Designing a minibinder for a winged helix-turn-helix regulator

How can a small helical protein hold a surface that mixes oily, polar and charged groups? The site on this winged helix-turn-helix transcriptional regulator, from a Candidatus Helarchaeota archaeon, sets leucine, isoleucine and alanine beside serines and lysines. A binder must cover the hydrocarbon without stranding polar groups away from water.

Target sequence: MEELIDPIVLFLKVLADSTRLKIIELLKNTEMTANDIELKLNKSQSTTSQQLSKLIAADILQVRREGVKKFYSIKHPEIFTVLSSVNSYISSRDKEKIEDIASKDIIDTLH

Starting 75-residue binder: MTLQELTLDYFERPGDRHPEARRRMAAGYLYAEDDEDEEAERAFDRAIEYLEEEGLEEFAEFGREIRRAFREERQ

The two are predicted to dock like this:
């Protein structure tokens, strides 16, 4: 019982960051190097590296190596189902603002 | 090597997957990144104990190295 709660808390903590959610959205249906992600986010190398490391540790992203390059991608596409469910819950409380996260960038919704 | 570099080397290995051990080591790192040191220490200890009990000594040694790096960064 207690161990089930700890994994949920840690997972939610990882999702509770606008930059990490933007990274997840950027990688939908594609893979990118860290440099590509930096440029898309307009964030520093150190910030991007730290956010990627948390997403890797949480098993949300995976890495494919090609020589010295690392290509990041979504490991389990079910993450988008999780995010859509969160949007559905929020939308049920505010019917006037309902838009499907899948039809709209999840990261844009959280700005 | 920093805690972050050591930990990522561990998580990026495809063939080094023991789901329970990975989850516990990741918990240690994630707690450490949030400066929750007591939780991080406990999570690292649990992961290492699991690996030792399963007879996975090479991975246990890796886990002990990561825990050492964590402790050194907190001194």

All structures and outcomes here are model predictions, and experiments might show something different. Each mutant carries one substitution and is compared with the incumbent, the best design so far.

Binder Arg22, in helix 2, hydrogen-bonds to the target backbone at Ile56 and Ala57 and forms a salt bridge with Asp59, though it lies near the positive Lys75. How does arginine 22 to alanine compare with the incumbent in affinity?

Prediction: It falls short, and the model cannot place it reliably. A methyl group offers neither hydrogen bonds nor charge, which probably outweighs any relief from repulsion. Arginine stays.

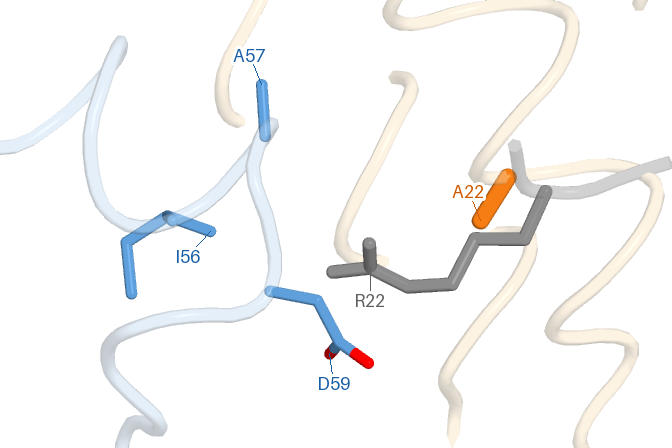
Arginine 22 to alanine, overlaid on the earlier design's pose, with the old side chain gray, the new one orange and target Ile56, Ala57 and Asp59 blue. Each close-up shows one of several predicted models, with close polar atoms joined by dashes; the text follows the consensus of the predictions, so the two can differ.

Binder Tyr31, also in helix 2, rests against target Leu10. Does tyrosine 31 to lysine make a better binder?

Prediction: No, a far poorer one, with no dependable bound structure. Trading a broad ring for a flexible, charged chain plausibly leaves the leucine poorly covered.

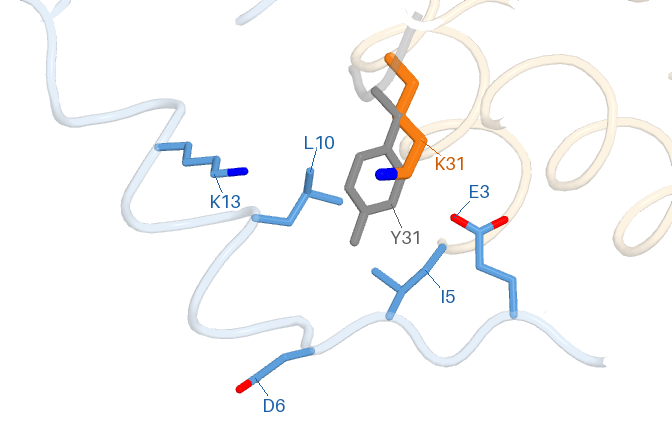
Tyrosine 31 to lysine, with target Ile5, Asp6, Leu10 and Lys13.

Binder Glu36 reaches from a loop to form a salt bridge with target Lys13. What is the call on glutamate 36 to tyrosine: keep, cut or indifferent?

Prediction: Indifferent; binding is flat, so glutamate remains. The tyrosine only grazes Lys13. The bridge may be worth little, as is common where water competes for both charges.

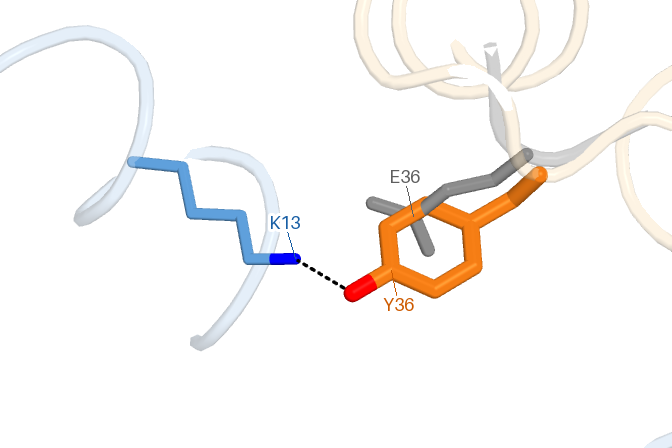
Glutamate 36 to tyrosine, with target Lys13.

Binder Leu8, in helix 1, lies against target Ser53 and Ile56. Tighter or looser binding after leucine 8 to phenylalanine?

Prediction: Looser. The ring keeps both partners and reaches target Tyr72. Elsewhere, binder Ala27 meets target Leu10, while binder Leu30 leaves target Ala57. The extra bulk may shift the binder out of its best fit.

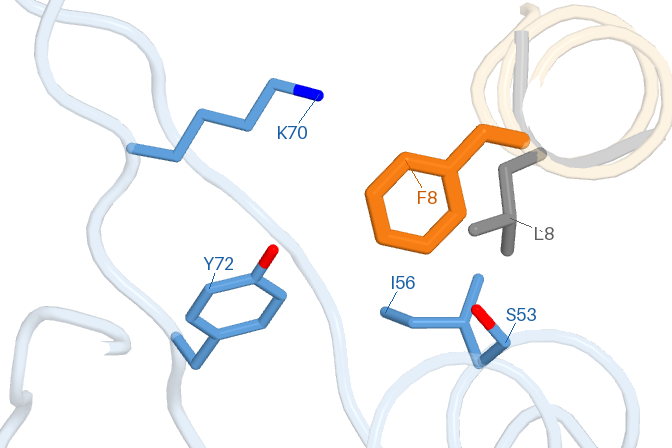
Leucine 8 to phenylalanine, with target Ser53, Ile56, Lys70 and Tyr72.

Would tyrosine 31 to valine, replacing the binder's ring on target Leu10, tighten or loosen the grip?

Prediction: Loosen it greatly, leaving the binding arrangement uncertain. Valine is nonpolar, but it is short and a poor helix former, so oiliness alone seems insufficient here.

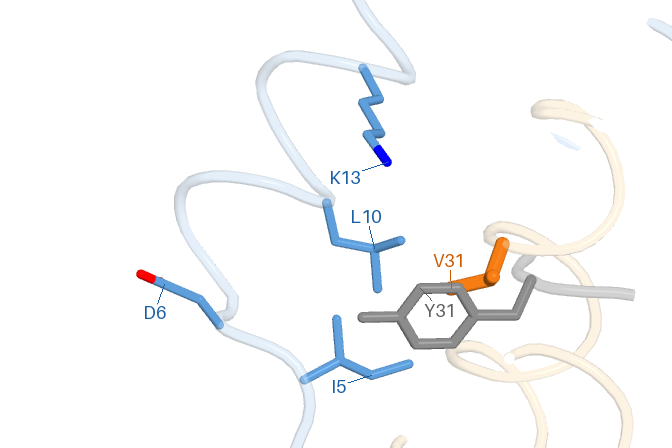
Tyrosine 31 to valine, with target Ile5, Asp6, Leu10 and Lys13.

Binder Phe11, in helix 1, covers target Ile56 and Ala57. Where does phenylalanine 11 to valine stand against the incumbent in affinity?

Prediction: Far below it, and no trustworthy complex emerges. Valine probably cannot span the distance that the ring does to this nonpolar patch.

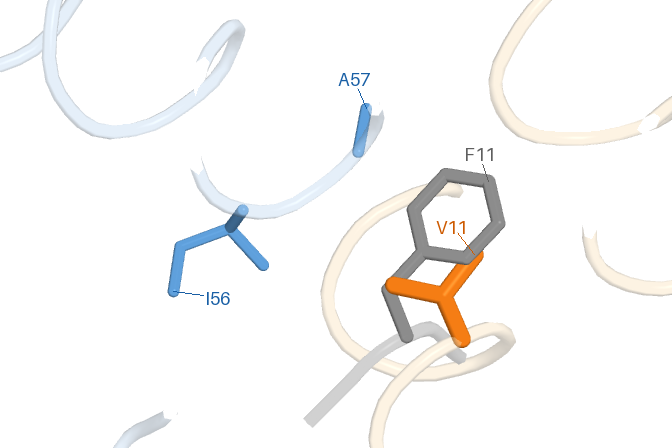
Phenylalanine 11 to valine, overlaid on the earlier design's pose, with target Ile56 and Ala57.

Binder Ala26, in helix 2, sits against target Ala57. Is the alanine 26 to methionine mutant a better binder?

Prediction: No, it is poorer. Methionine touches target Leu10 and Ala58 as well as Ala57, and the binder picks up contacts near the target's N terminus. However, binder Tyr29 and Leu30 lose their packing with Ala57, and Arg22 loses its hydrogen bond to Ile56. The longer chain seems to wedge apart a close fit.

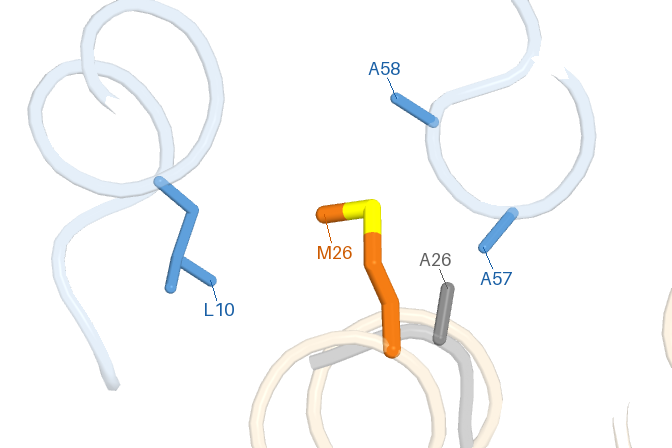
Alanine 26 to methionine, with target Leu10, Ala57 and Ala58.

Keep, cut or indifferent on glutamate 36 to isoleucine, at the binder residue paired with target Lys13?

Prediction: Indifferent; binding hardly moves, and the incumbent stands. Isoleucine merely brushes the lysine, again suggesting that the salt bridge is dispensable.

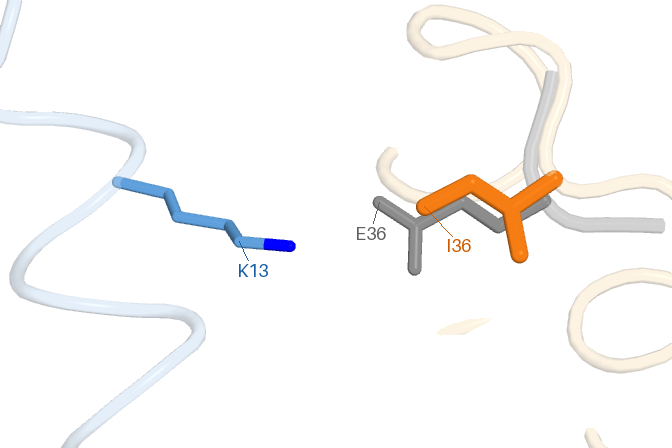
Glutamate 36 to isoleucine, with target Lys13.

Binder Tyr10, in helix 1, makes no lasting contact with the target. Is binding tighter or looser after tyrosine 10 to phenylalanine?

Prediction: Much tighter, and this mutant becomes the incumbent. Phenylalanine also stays clear of the target, and binder Glu12 stops touching target Val63, so the contacts do not explain the gain. Removing the hydroxyl might improve the binder's internal packing.

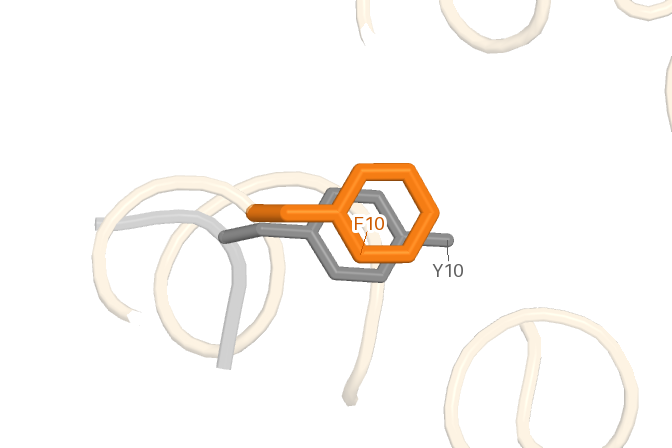
Tyrosine 10 to phenylalanine, with no target residue near enough to draw.

Binder Pro14, at the end of helix 1, likewise has no steady partner on the target. Would proline 14 to leucine tighten or loosen the grip?

Prediction: Tighten it, so the incumbent now carries both Phe10 and Leu14. The leucine finds no regular target contact either. It does restore the backbone amide hydrogen that proline lacks, which may steady the helix.

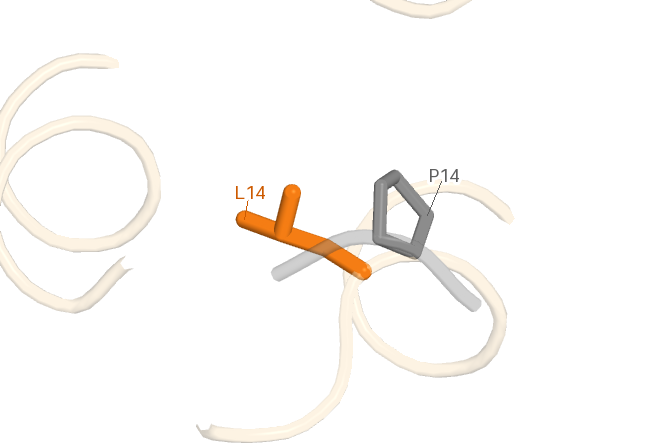
Proline 14 to leucine, with no target residue near enough to draw.

In this incumbent, binder Phe11 leans on target Ala57. How does phenylalanine 11 to alanine compare in affinity?

Prediction: It falls far short. Alanine loses touch with the target. Binder Arg22 loses its hydrogen bond to Ala57, and binder Tyr29 its bond to Ser53. New contacts from binder Gln4 to Ser53 and Leu30 to Ala58 do not compensate. Together with the valine result, this suggests that the ring's bulk supports the surrounding interface.

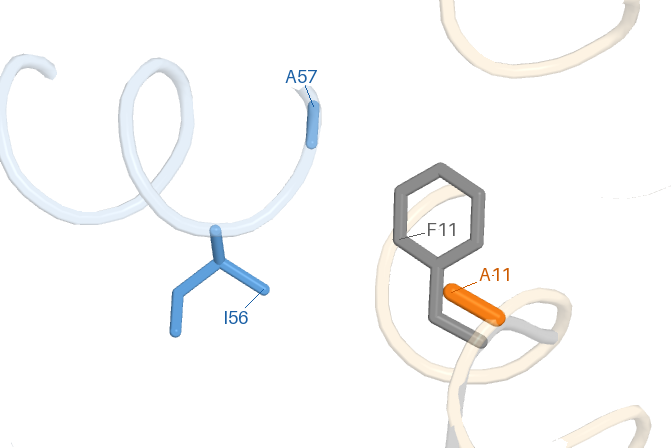
Phenylalanine 11 to alanine, with target Ile56 and Ala57.

Binder Ala27, in helix 2, now touches target Ile5. Does alanine 27 to tryptophan give a better binder?

Prediction: No, they are on par, and alanine is retained. Tryptophan lies against target Pro7 and Leu10 instead. Binder Arg22 packs less closely with target Asp59, and binder Asp16 moves away from that like charge. There appears to be room for bulk, but no net reward.

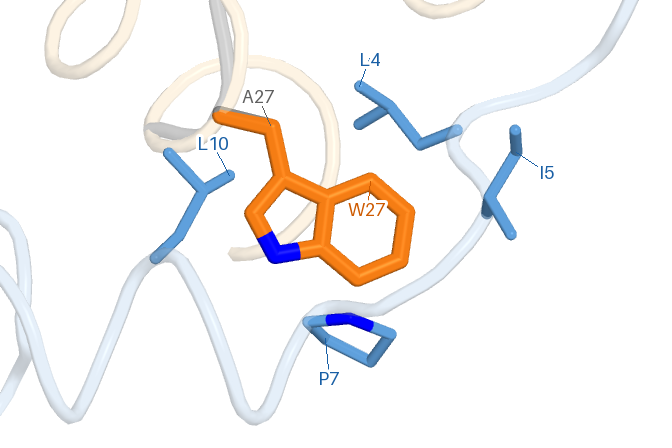
Alanine 27 to tryptophan, with target Leu4, Ile5, Pro7 and Leu10.

Binder Tyr31 still lies on target Leu10. What is the verdict on tyrosine 31 to methionine: keep, cut or indifferent?

Prediction: Cut; binding worsens. Methionine touches both Leu10 and Ile5, and binder Gln4 gains a hydrogen bond to target Ser53, while the bridge from binder Glu36 to target Lys13 disappears. A flexible chain may be an imperfect stand-in for a flat, rigid ring.

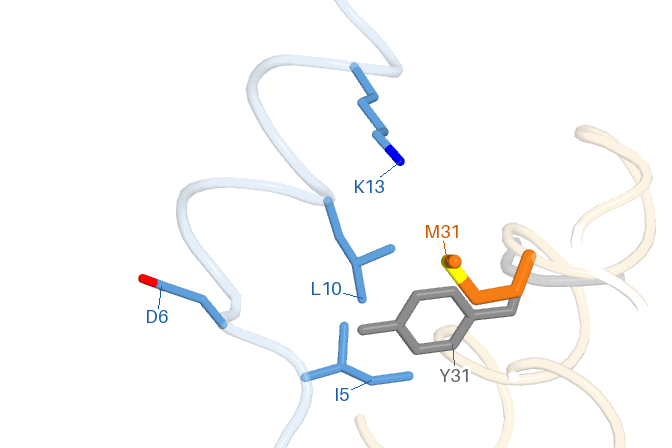
Tyrosine 31 to methionine, with target Ile5, Asp6, Leu10 and Lys13.

With Phe10 and Leu14 in place, binder Glu36 still pairs with target Lys13. Tighter or looser after glutamate 36 to tyrosine in this background?

Prediction: Looser. The tyrosine hydrogen-bonds to Lys13, and binder Tyr31 gains contact with target Ile5. These contacts do not explain why a previously neutral substitution now costs something, but the result warns against assuming that an effect transfers between backgrounds.

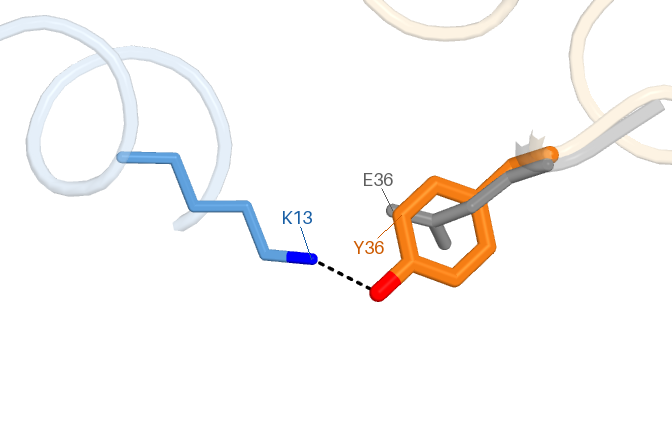
Glutamate 36 to tyrosine, with target Lys13.

Binder Arg42, in helix 3, lies alongside target Glu3 and forms a salt bridge with it. Would arginine 42 to proline strengthen or weaken the hold?

Prediction: Neither, likely, and arginine stays. Proline makes no sustained target contact, so this pairing with a loop near the target's N terminus probably contributes little.

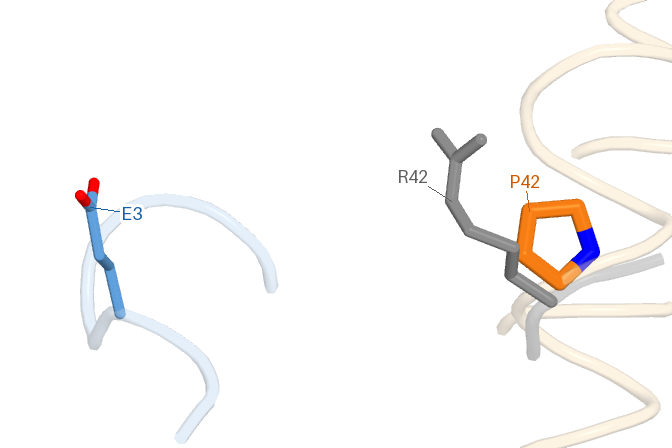
Arginine 42 to proline, with target Glu3.

How does glutamate 36 to aspartate, shortening the binder's acid opposite target Lys13, compare with the incumbent in affinity?

Prediction: It matches closely and is not adopted. Aspartate has no steady target partner, but binder Asp34 switches its salt bridge from target Lys54 to Lys13. The charges here seem able to change partners at little cost.

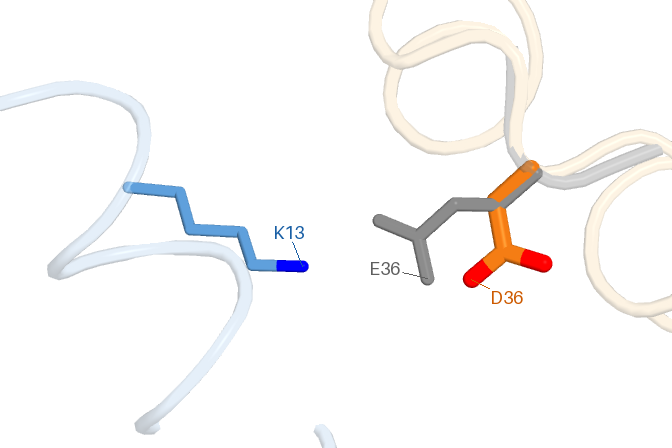
Glutamate 36 to aspartate, with target Lys13.

Does tyrosine 31 to glutamine, at the binder position covering target Leu10, produce a better binder?

Prediction: No, a poorer one. Glutamine touches target Ile5 rather than Leu10, and binder Arg46 gains contact with target Leu4. Like the other replacements here, it lacks the aromatic face that seems to suit this spot.

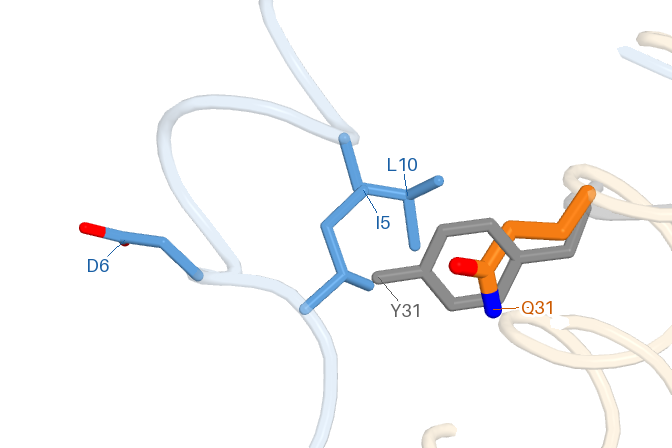
Tyrosine 31 to glutamine, with target Ile5, Asp6 and Leu10.

The best design overall combines tyrosine 10 to phenylalanine with proline 14 to leucine. It is predicted to bind far better than the starting design, with a confidently modelled interface.

Final sequence: MTLQELTLDFFERLGDRHPEARRRMAAGYLYAEDDEDEEAERAFDRAIEYLEEEGLEEFAEFGREIRRAFREERQ

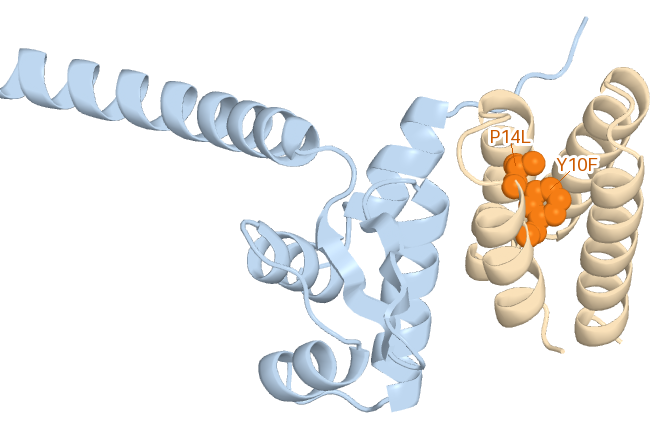
The whole final complex, with the target pale blue, the binder pale orange and the side chains that differ from the start as orange spheres.

What does this target want from a binder? The predictions favor a close fit around target Ser53, Ile56 and Ala57: a large ring at binder position 11, leucine rather than phenylalanine at 8, and a small side chain at 26. They favor arginine at 22, serving both the target backbone and Asp59, and tyrosine at 31 over target Leu10. Binder Gln4, Tyr29, Leu30 and Glu33 add hydrogen bonds and packing, though none was tested by substitution.

Binder positions 27, 36 and 42 look more forgiving, although tyrosine at 36 is disfavored in the improved design. The predicted gains come from phenylalanine at 10 and leucine at 14, which make no steady target contact, so the binder's own structure deserves attention too. The predictions advise against shrinking Phe11 or Arg22, giving up the ring at 31, or crowding positions 8 and 26 for the sake of extra contacts.